# Designing a nanobody against a Candidatus Acidulodesulfobacterales antitoxin subunit

Target, a toxin-antitoxin system antitoxin subunit (possibly one domain of it): MDDGHELDVNRLKLLNYIEECDRHIVKIKHALSKMENFMPLTLADYRSLSEDDKEHIDQLIFRYSKLQDVMGERLFTSILKNLKENFDNKPFRDLIDRLEKLEIIESANDWDELRKSRNILSHEYSSEENELVMNINTVYEKLVPKIFSIYDKIIFYIENNIKLD

Starting nanobody (VHH): EVQLVESGGGLVQPGGSLRLSCAASGFAFSLRGMSWVRQAPGKGLEWVSYISLLGSTINYADSVKGRFTISRDNSKNTLYLQMNSLRAEDTASYYCAREGNYASGRAVWGQGTLVTVSS

Predicted starting complex, target first:
């Protein structure tokens, strides 16, 4: 009885987290399309940007951070719960290593690199404009493509290995 | 191979209705947000509507709000667009599109179905 209800709840939670990730990705892609005309930034270009252009940058950084948070804090454990593996009380390293072993993600180290970069973005709110511009370019050119690649592999795994009604 | 096949287009009078369908195959339809886009003769692509994988988020372009309804049947791998109160300005080729969470930018569109609104 509870196993059947638990599996249904776990599938619904997984689908909800995927849907949340998709909302962030849609907003990221929208921001990228609006930034295409002025990326990559120099400091001079940044200083001359309109308020609308700066708002697109802010949306990119915000939504990237939210996507990373949902993936690391919710999506990863939810995938394993749907495989009947519970990592709620395990160190995050054990979680990410298990995902790598199952080939749900290609590399645990790739995720570690994203986490380190997120910390740089959080620190940047008190930084000089030169550092801000460099971090914006890194998000646009490197971090977004990387997190999309990780997410795509995850979705591919779910499609082929988790039955969803 | 990923395929999207639109149908249901045709010639219709102003004020009339049509229901478009999009049959999806080659991917897990239930894991993708889906969109309708359209292209009027001689014009660029215009986004029309979006529906999330669970249907909990639905958006419409202002030009179609209140007249068009997007829906999906995940058990049949099918996306729908109910178009009511059609106007001449709605004349276009209509495409369903798999909204991407893919980094590669590998958006998939169908071949389209032509809707002509003419008296």
């Amino acid at each position: 009885m509870d196993d059947g209800h638990e599996l249904d709840v776990n599938r619904l939670k997984l689908l909800n987290y995927i849907e949340e990730c998709d909302r962030h990705i849609v907003k990221i892609k929208h921001a990228l399309s609006k930034m295409e005309n002025f990326m990559p930034l120099t400091l001079a270009d940044y200083r001359s940007l309109s308020e609308d252009d700066k708002e697109h940058i802010d949306q990119l950084i915000f939504r990237y951070s939210k996507l990373q948070d949902v993936m690391g804090e919710r999506l990863f454990t939810s995938i394993l719960k749907n495989l009947k593996e519970n990592f709620d009380n395990k160190p995050f390293r054990d979680l990410i290593d298990r995902l790598e072993k199952l080939e749900i993600i290609e590399s645990a180290n790739d995720w570690d690199e994203l986490r380190k970069s997120r910390n740089i973005l959080s620190h940047e709110y008190s930084s000089e404009e030169n550092e801000l511009v460099m971090n914006i370019n890194t998000v646009y050119e490197k971090l977004v493509p990387k997190i999309f690649s990780i997410y795509d592999k995850i979705i591919f795994y779910i499609e082929n290995n988790i039955k969803l009604d | 191979e990923v395929q999207l096949v639109e149908s249901g287009g045709g010639l219709v009078q102003p004020g009339g209705s049509l229901r478009l369908s999009c049959a999806a195959s080659g991917f897990a339809f239930s894991l993708r947000g889906m969109s309708w886009v359209r292209q009027a003769p001689g014009k660029g692509l215009e986004w029309v509507s979006y529906i999330s994988l669970l249907g909990s988020t639905i958006n419409y372009a202002d030009s179609v709000k209140g007249r068009f309804t997007i829906s999906r049947d995940n058990s049949k791998n099918t996306l729908y667009l109910q178009m009511n109160s059609l106007r001449a300005e709605d004349t276009a080729s209509y495409y369903c599109a798999r909204e991407g969470n893919y980094a590669s930018g590998r958006a998939v569109w169908g071949q389209g179905t032509l809707v002509t609104v003419s008296s």

The site is mostly helical. Target residues Leu15, Ile18, Ile158 and Leu164 offer hydrophobic surface, while Glu19, Asp22, Asp152 and Glu159 supply negative charge. The binder's CDR1 sits by target Glu159, CDR2 gathers around Glu19, and CDR3 reaches Lys29 and Asp152. Numbering is sequential along each chain, without an antibody scheme.

All structures here are computed, and each outcome comes from comparing predicted interfaces, with nothing measured. Every step modifies the best design so far, called the baseline.

## Step 1: p.Asn101Arg

Once p.Asn101Arg is made, the binder is predicted to grip about as tightly as the baseline. In CDR3, Asn101 rests against target Ile25 and Tyr151, whereas arginine forms a salt bridge with target Glu159. The gain may simply offset the loss, and asparagine stays.

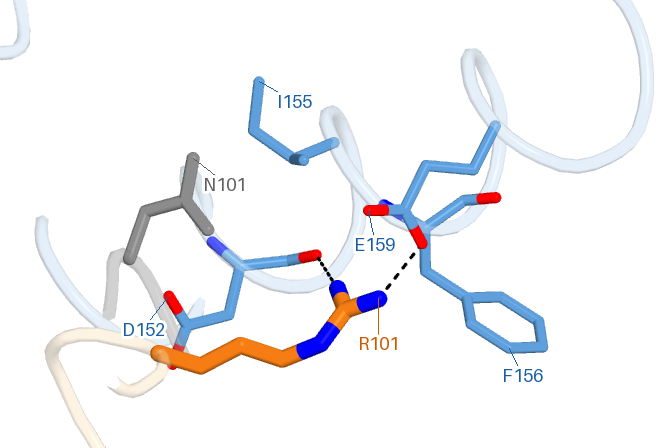
p.Asn101Arg near target Asp152, Ile155 and Glu159, with the old binder laid onto the new pose (old side chain gray, new orange, target blue). These views use one predicted model apiece and draw its polar contacts as dashes; the discussion ignores those that don't recur across predictions.

## Step 2: p.Leu53Val

For p.Leu53Val, the prediction is weaker binding. Leu53 in CDR2 lies against target Ile18 and Glu19, and with valine there is no reliable bound pose. Valine is also hydrophobic, but its shorter, beta-branched side chain may not reach as far. Leucine is kept.

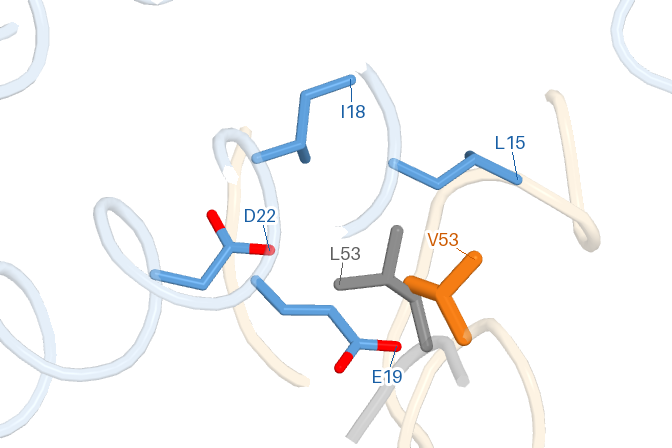
p.Leu53Val beside target Leu15, Ile18, Glu19 and Asp22.

## Step 3: p.Ser52His

The modelled effect of p.Ser52His is reduced target engagement. Ser52 in CDR2 nestles against target Glu19 and hydrogen-bonds to it. The variant cannot be placed confidently, perhaps because a ring does not fit where the small hydroxyl does. Serine stays.

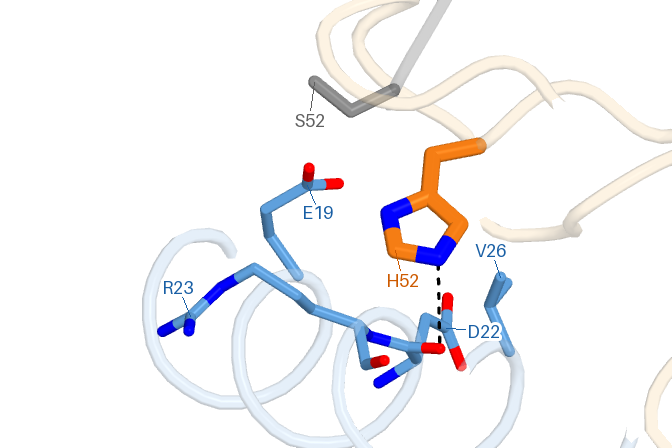
p.Ser52His with target Glu19, Asp22, Arg23 and Val26.

## Step 4: p.Ser52Arg

The p.Ser52Arg variant is predicted to bind worse and is dropped. Arginine could in principle turn serine's hydrogen bond with target Glu19 into a salt bridge, yet no dependable pose emerges. Together with histidine, this suggests that size matters more here than complementary charge.

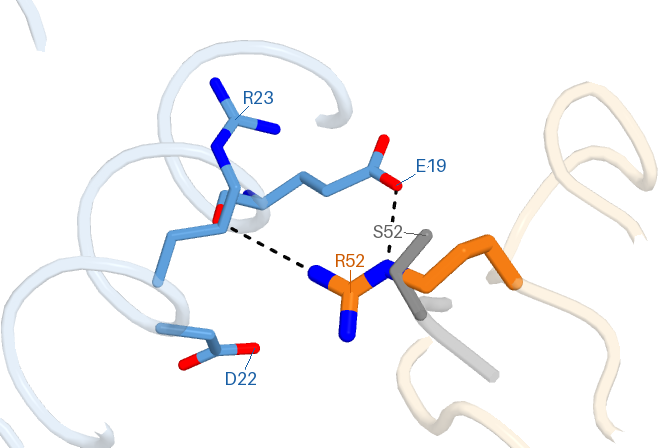
p.Ser52Arg with target Glu19, Asp22 and Arg23.

## Step 5: p.Ala28Lys

Predicted binding of p.Ala28Lys parallels the baseline. Ala28 in CDR1 touches target Glu159. Lysine keeps that contact, adds a backbone hydrogen bond to it and reaches target Leu164, but forms no salt bridge. The extra contacts bring no clear benefit, so alanine stays.

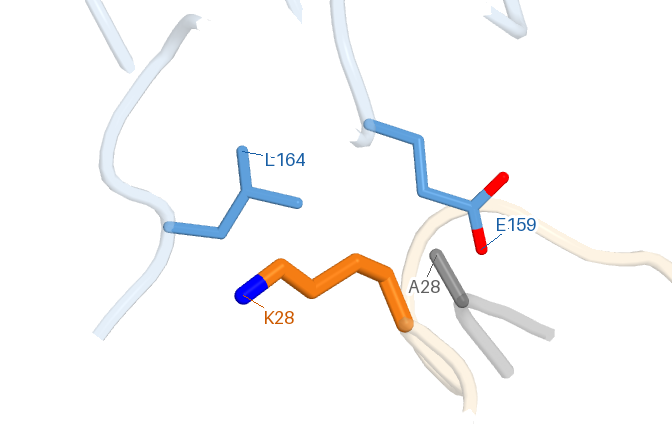
p.Ala28Lys beside target Glu159 and Leu164.

## Step 6: p.Leu31Ser and p.Ser56Asp

With p.Leu31Ser and p.Ser56Asp, the binder is expected to grip far more loosely. In the baseline, CDR1's Leu31 sits against target Ile158, Glu159 and Leu164, and CDR2's Ser56 hydrogen-bonds to target Glu19. The variant has no trustworthy pose and is discarded. Losing hydrophobic bulk and placing an acid beside a glutamate could both hurt, but their effects cannot be separated.

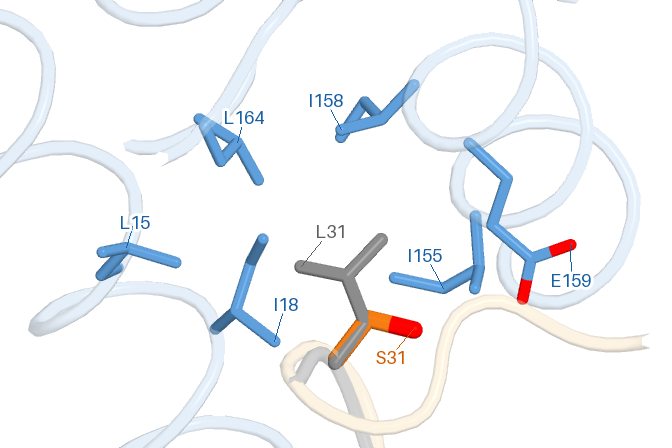
p.Leu31Ser near target Ile158, Glu159 and Leu164, with the variant laid onto the earlier design's pose.

## Step 7: p.Ala28Ile

For p.Ala28Ile, predicted binding is essentially unchanged. Isoleucine touches target Glu159 as alanine does, and binder Leu31 picks up target Ile18. Position 28 seems to tolerate bulk without profiting from it, and the change is not kept.

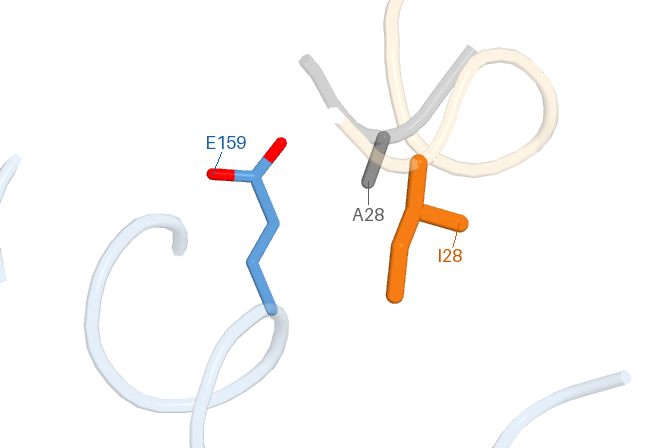
p.Ala28Ile beside target Glu159.

## Step 8: p.Leu53Arg

p.Leu53Arg sharply reduces modelled engagement. Leucine's fit against target Ile18 and Glu19 gives way to an uncertain pose, despite the acids nearby. Taken with valine, this suggests a need for both leucine's reach and its nonpolar character. Leucine stays.

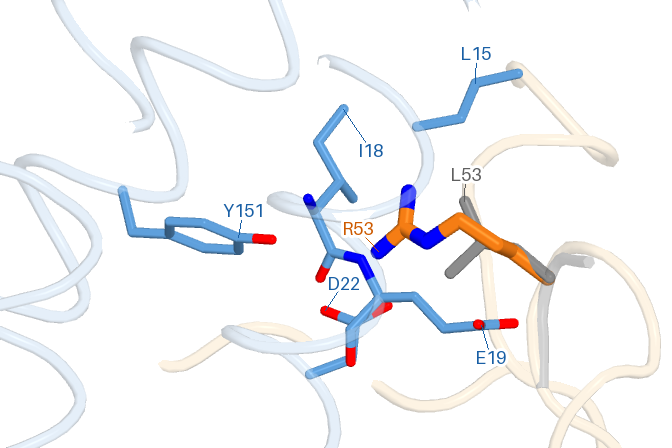
p.Leu53Arg near target Ile18, Glu19 and Asp22, with the variant laid onto the earlier design's pose.

## Step 9: p.Ser30Ile

The p.Ser30Ile variant is predicted to bind far better and becomes the baseline. Ser30 in CDR1 has no consistent partner, while isoleucine meets target Leu15 and Leu164. Covering these hydrophobic side chains plausibly drives the gain.

The surrounding loops also seem to settle in. Binder Ala28 gains a backbone hydrogen bond to target Glu159, and binder Ser56 gains one to target Glu19, plus a hydrogen bond to target Arg23.

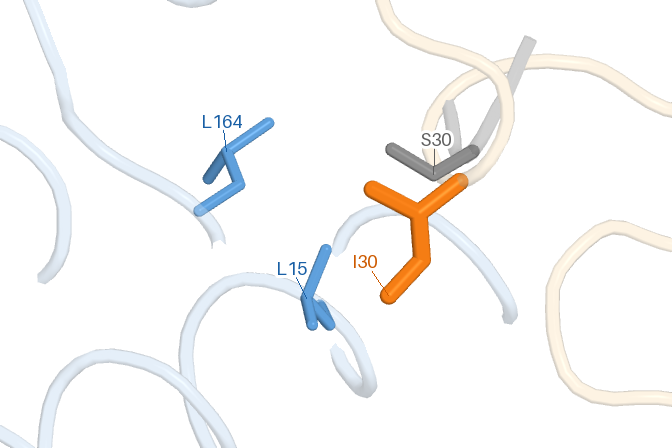
p.Ser30Ile with target Leu15 and Leu164.

## Step 10: p.Leu31Trp and p.Ser52Arg

In predicted binding, p.Leu31Trp with p.Ser52Arg falls far below the baseline. Leu31 had contacted target Ile158, Glu159 and Leu164, and Ser52 had bonded to target Glu19, but the variant finds no convincing pose. Arg52 was already unfavorable alone on the earlier baseline, so tryptophan's share is unknown. Neither is kept.

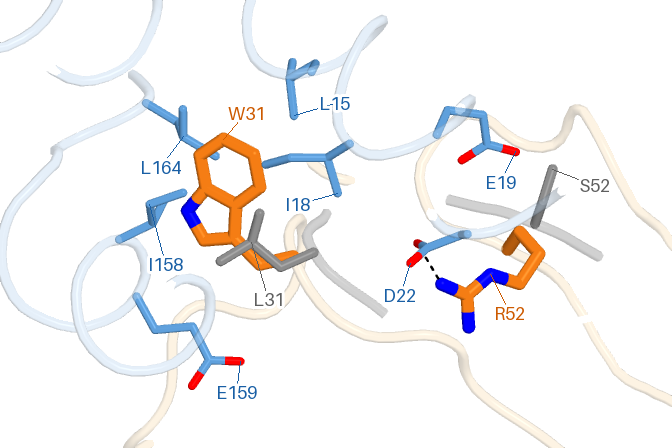
p.Leu31Trp and p.Ser52Arg near target Glu19, Ile158, Glu159 and Leu164.

## Step 11: p.Leu54Phe

Once p.Leu54Phe is made, the predicted grip loosens. At this CDR2 position, both residues lie against target Leu15, Asn16 and Glu19 and make a backbone hydrogen bond to Glu19. Binder Tyr50 and Thr57 even gain contacts with target Val26 and Arg23, respectively. The contacts do not explain the decline, and leucine stays.

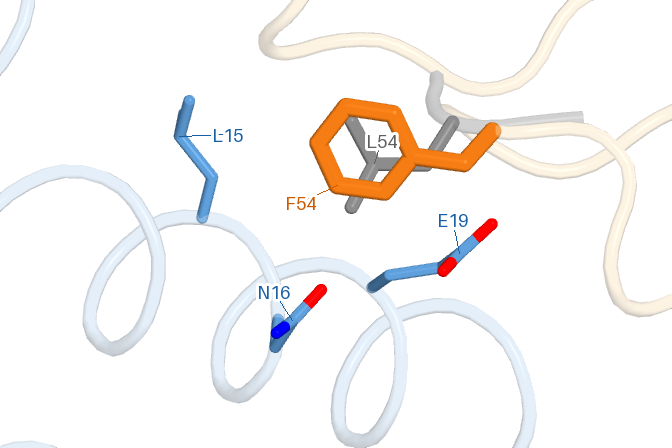
p.Leu54Phe beside target Leu15, Asn16 and Glu19.

## Step 12: p.Ala28Thr and p.Gly55Lys

For p.Ala28Thr with p.Gly55Lys, the prediction is improved binding, and both carry forward. Thr28 retains alanine's contacts with target Glu159 and adds a hydrogen bond, as suits a hydroxyl near an acid. In CDR2, Lys55 only grazes target Glu19, like the glycine before it.

Elsewhere, binder Tyr50 gains target Val26, while binder Ile30 loses target Leu164. The threonine bond is a tempting explanation, but neither change is tested alone.

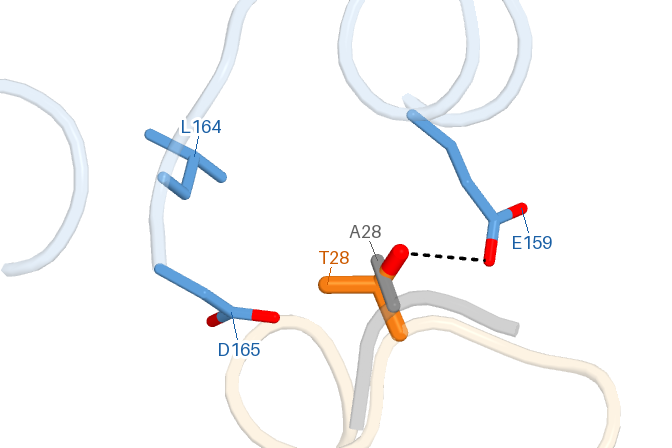
p.Ala28Thr with target Glu159, Leu164 and Asp165.

## Step 13: p.Asn101Asp and p.Ala103Pro

Together, p.Asn101Asp and p.Ala103Pro greatly reduce computed engagement and are dropped. Asn101 now only brushes target Asp152, and aspartate puts a like charge beside it. Ala103 touches target Phe148 and Ser149 and makes a backbone hydrogen bond to Asp152, whereas proline, which lacks an amide hydrogen, holds no lasting contact.

Binder Tyr102 also loses its hydrogen bond to target Asp22 and its contact with Tyr151. Repulsion, an altered CDR3 backbone or both could be responsible.

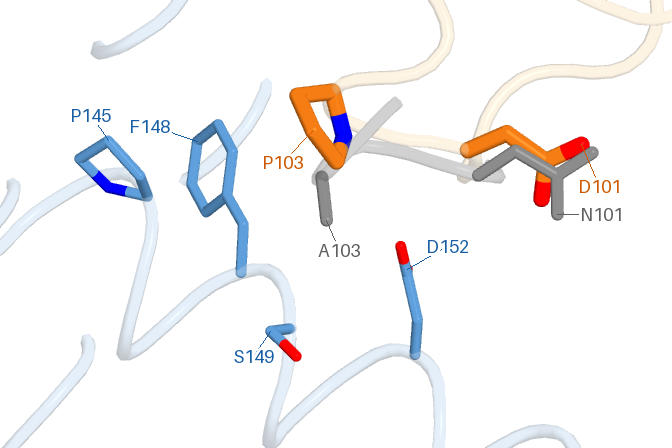
p.Asn101Asp and p.Ala103Pro with target Pro145, Phe148, Ser149 and Asp152.

## Step 14: p.Ser104Thr

The p.Ser104Thr variant is predicted to bind better and becomes the baseline. Neither residue consistently touches the target, so contacts offer no explanation. Beta-branched threonine might steady CDR3, but that is conjecture.

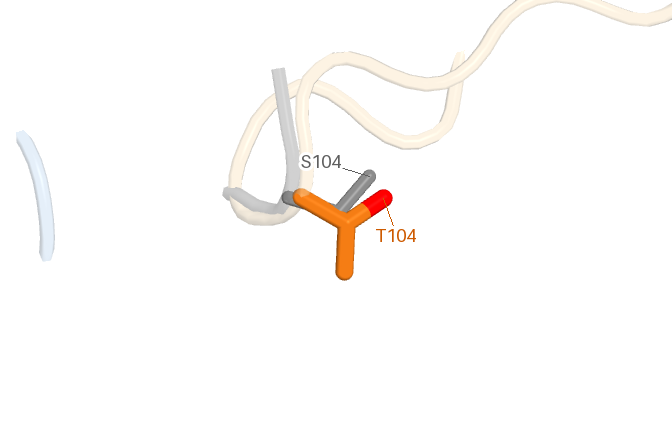
p.Ser104Thr, with no target residue close enough to draw.

## Step 15: p.Leu54Arg

Predicted binding of p.Leu54Arg underperforms the baseline by a wide margin. Arginine preserves leucine's contacts with target Leu15, Asn16 and Glu19 and adds a hydrogen bond to Asn16, while binder Ile30 regains target Leu164. None of this accounts for the loss, though partly burying a charge beside target Leu15 could be costly. Leucine stays.

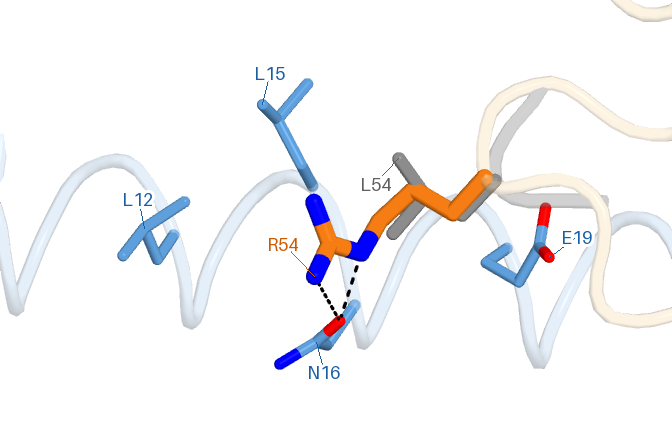
p.Leu54Arg beside target Leu12, Leu15, Asn16 and Glu19.

## Step 16: p.Arg32Gln

With p.Arg32Gln, the binder is expected to grip far more loosely. Arg32 in CDR1 forms a salt bridge with target Glu159, while the shorter, neutral glutamine merely skims target Ile155. The charge pair appears to be an important anchor, and arginine is retained.

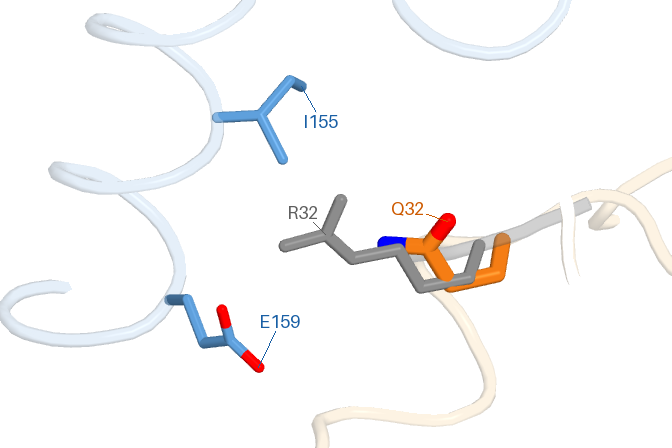
p.Arg32Gln with target Ile155 and Glu159.

## Step 17: p.Asn101Arg

For p.Asn101Arg on the current baseline, the prediction is much weaker binding, so asparagine stays. Where Asn101 lightly touches target Asp152, arginine presses against Asp152 and Ile155, without the Glu159 salt bridge of step 1. Binder Tyr50 loses target Val26, and binder Glu99 loses its salt bridge to target Lys29. A once-neutral change now seems to disturb other contacts, so tolerance can depend on the rest of the design.

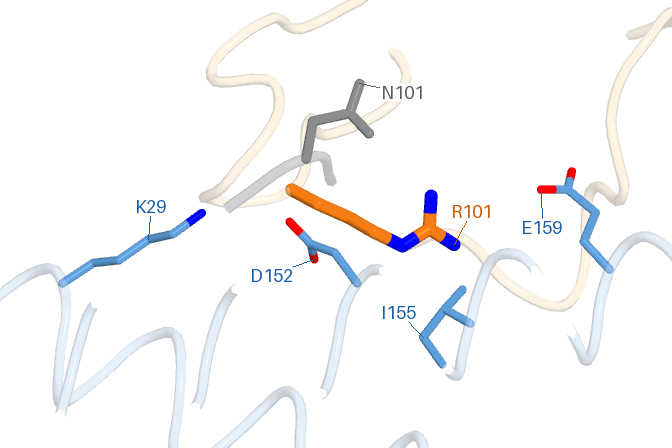
p.Asn101Arg with target Lys29, Asp152, Ile155 and Glu159.

## The resulting design

The best design combines p.Ala28Thr, p.Ser30Ile, p.Gly55Lys and p.Ser104Thr. It is predicted to bind far better than the start, with a confidently modelled interface.

Final sequence: EVQLVESGGGLVQPGGSLRLSCAASGFTFILRGMSWVRQAPGKGLEWVSYISLLKSTINYADSVKGRFTISRDNSKNTLYLQMNSLRAEDTASYYCAREGNYATGRAVWGQGTLVTVSS

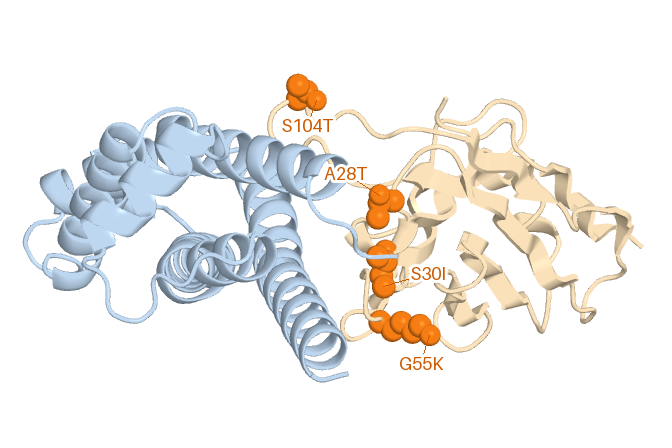
The whole final complex, with the target pale blue, the binder pale orange and the side chains that differ from the start as orange spheres.

## What this target wants

In CDR1, the predictions favor hydrophobic side chains next to a positive charge: Ile30 on target Leu15, Leu31 on target Ile158 and Leu164, and Arg32 paired with target Glu159. Position 28 is permissive, with threonine favored in combination with Lys55.

In CDR2, they favor small hydroxyl residues at 52 and 56, which join the backbone in hydrogen-bonding to target Glu19, and leucines at 53 and 54. Binder Tyr50 adds contacts with target Asp22 and Val26.

In CDR3, the favored design pairs Glu99 with target Lys29, lays Tyr102 across target Ile25, Phe148 and Tyr151, and makes backbone hydrogen bonds from Tyr102 and Ala103 to target Asp152. It keeps asparagine at 101 and prefers threonine at 104.

The predictions argue against bulk at 52, replacing either CDR2 leucine, neutralizing Arg32, or combining Asp101 with Pro103. Although the site is acidic, adding arginine at 52, 53, 54 or 101 never improves predicted binding, so positive charge seems useful only where it also fits.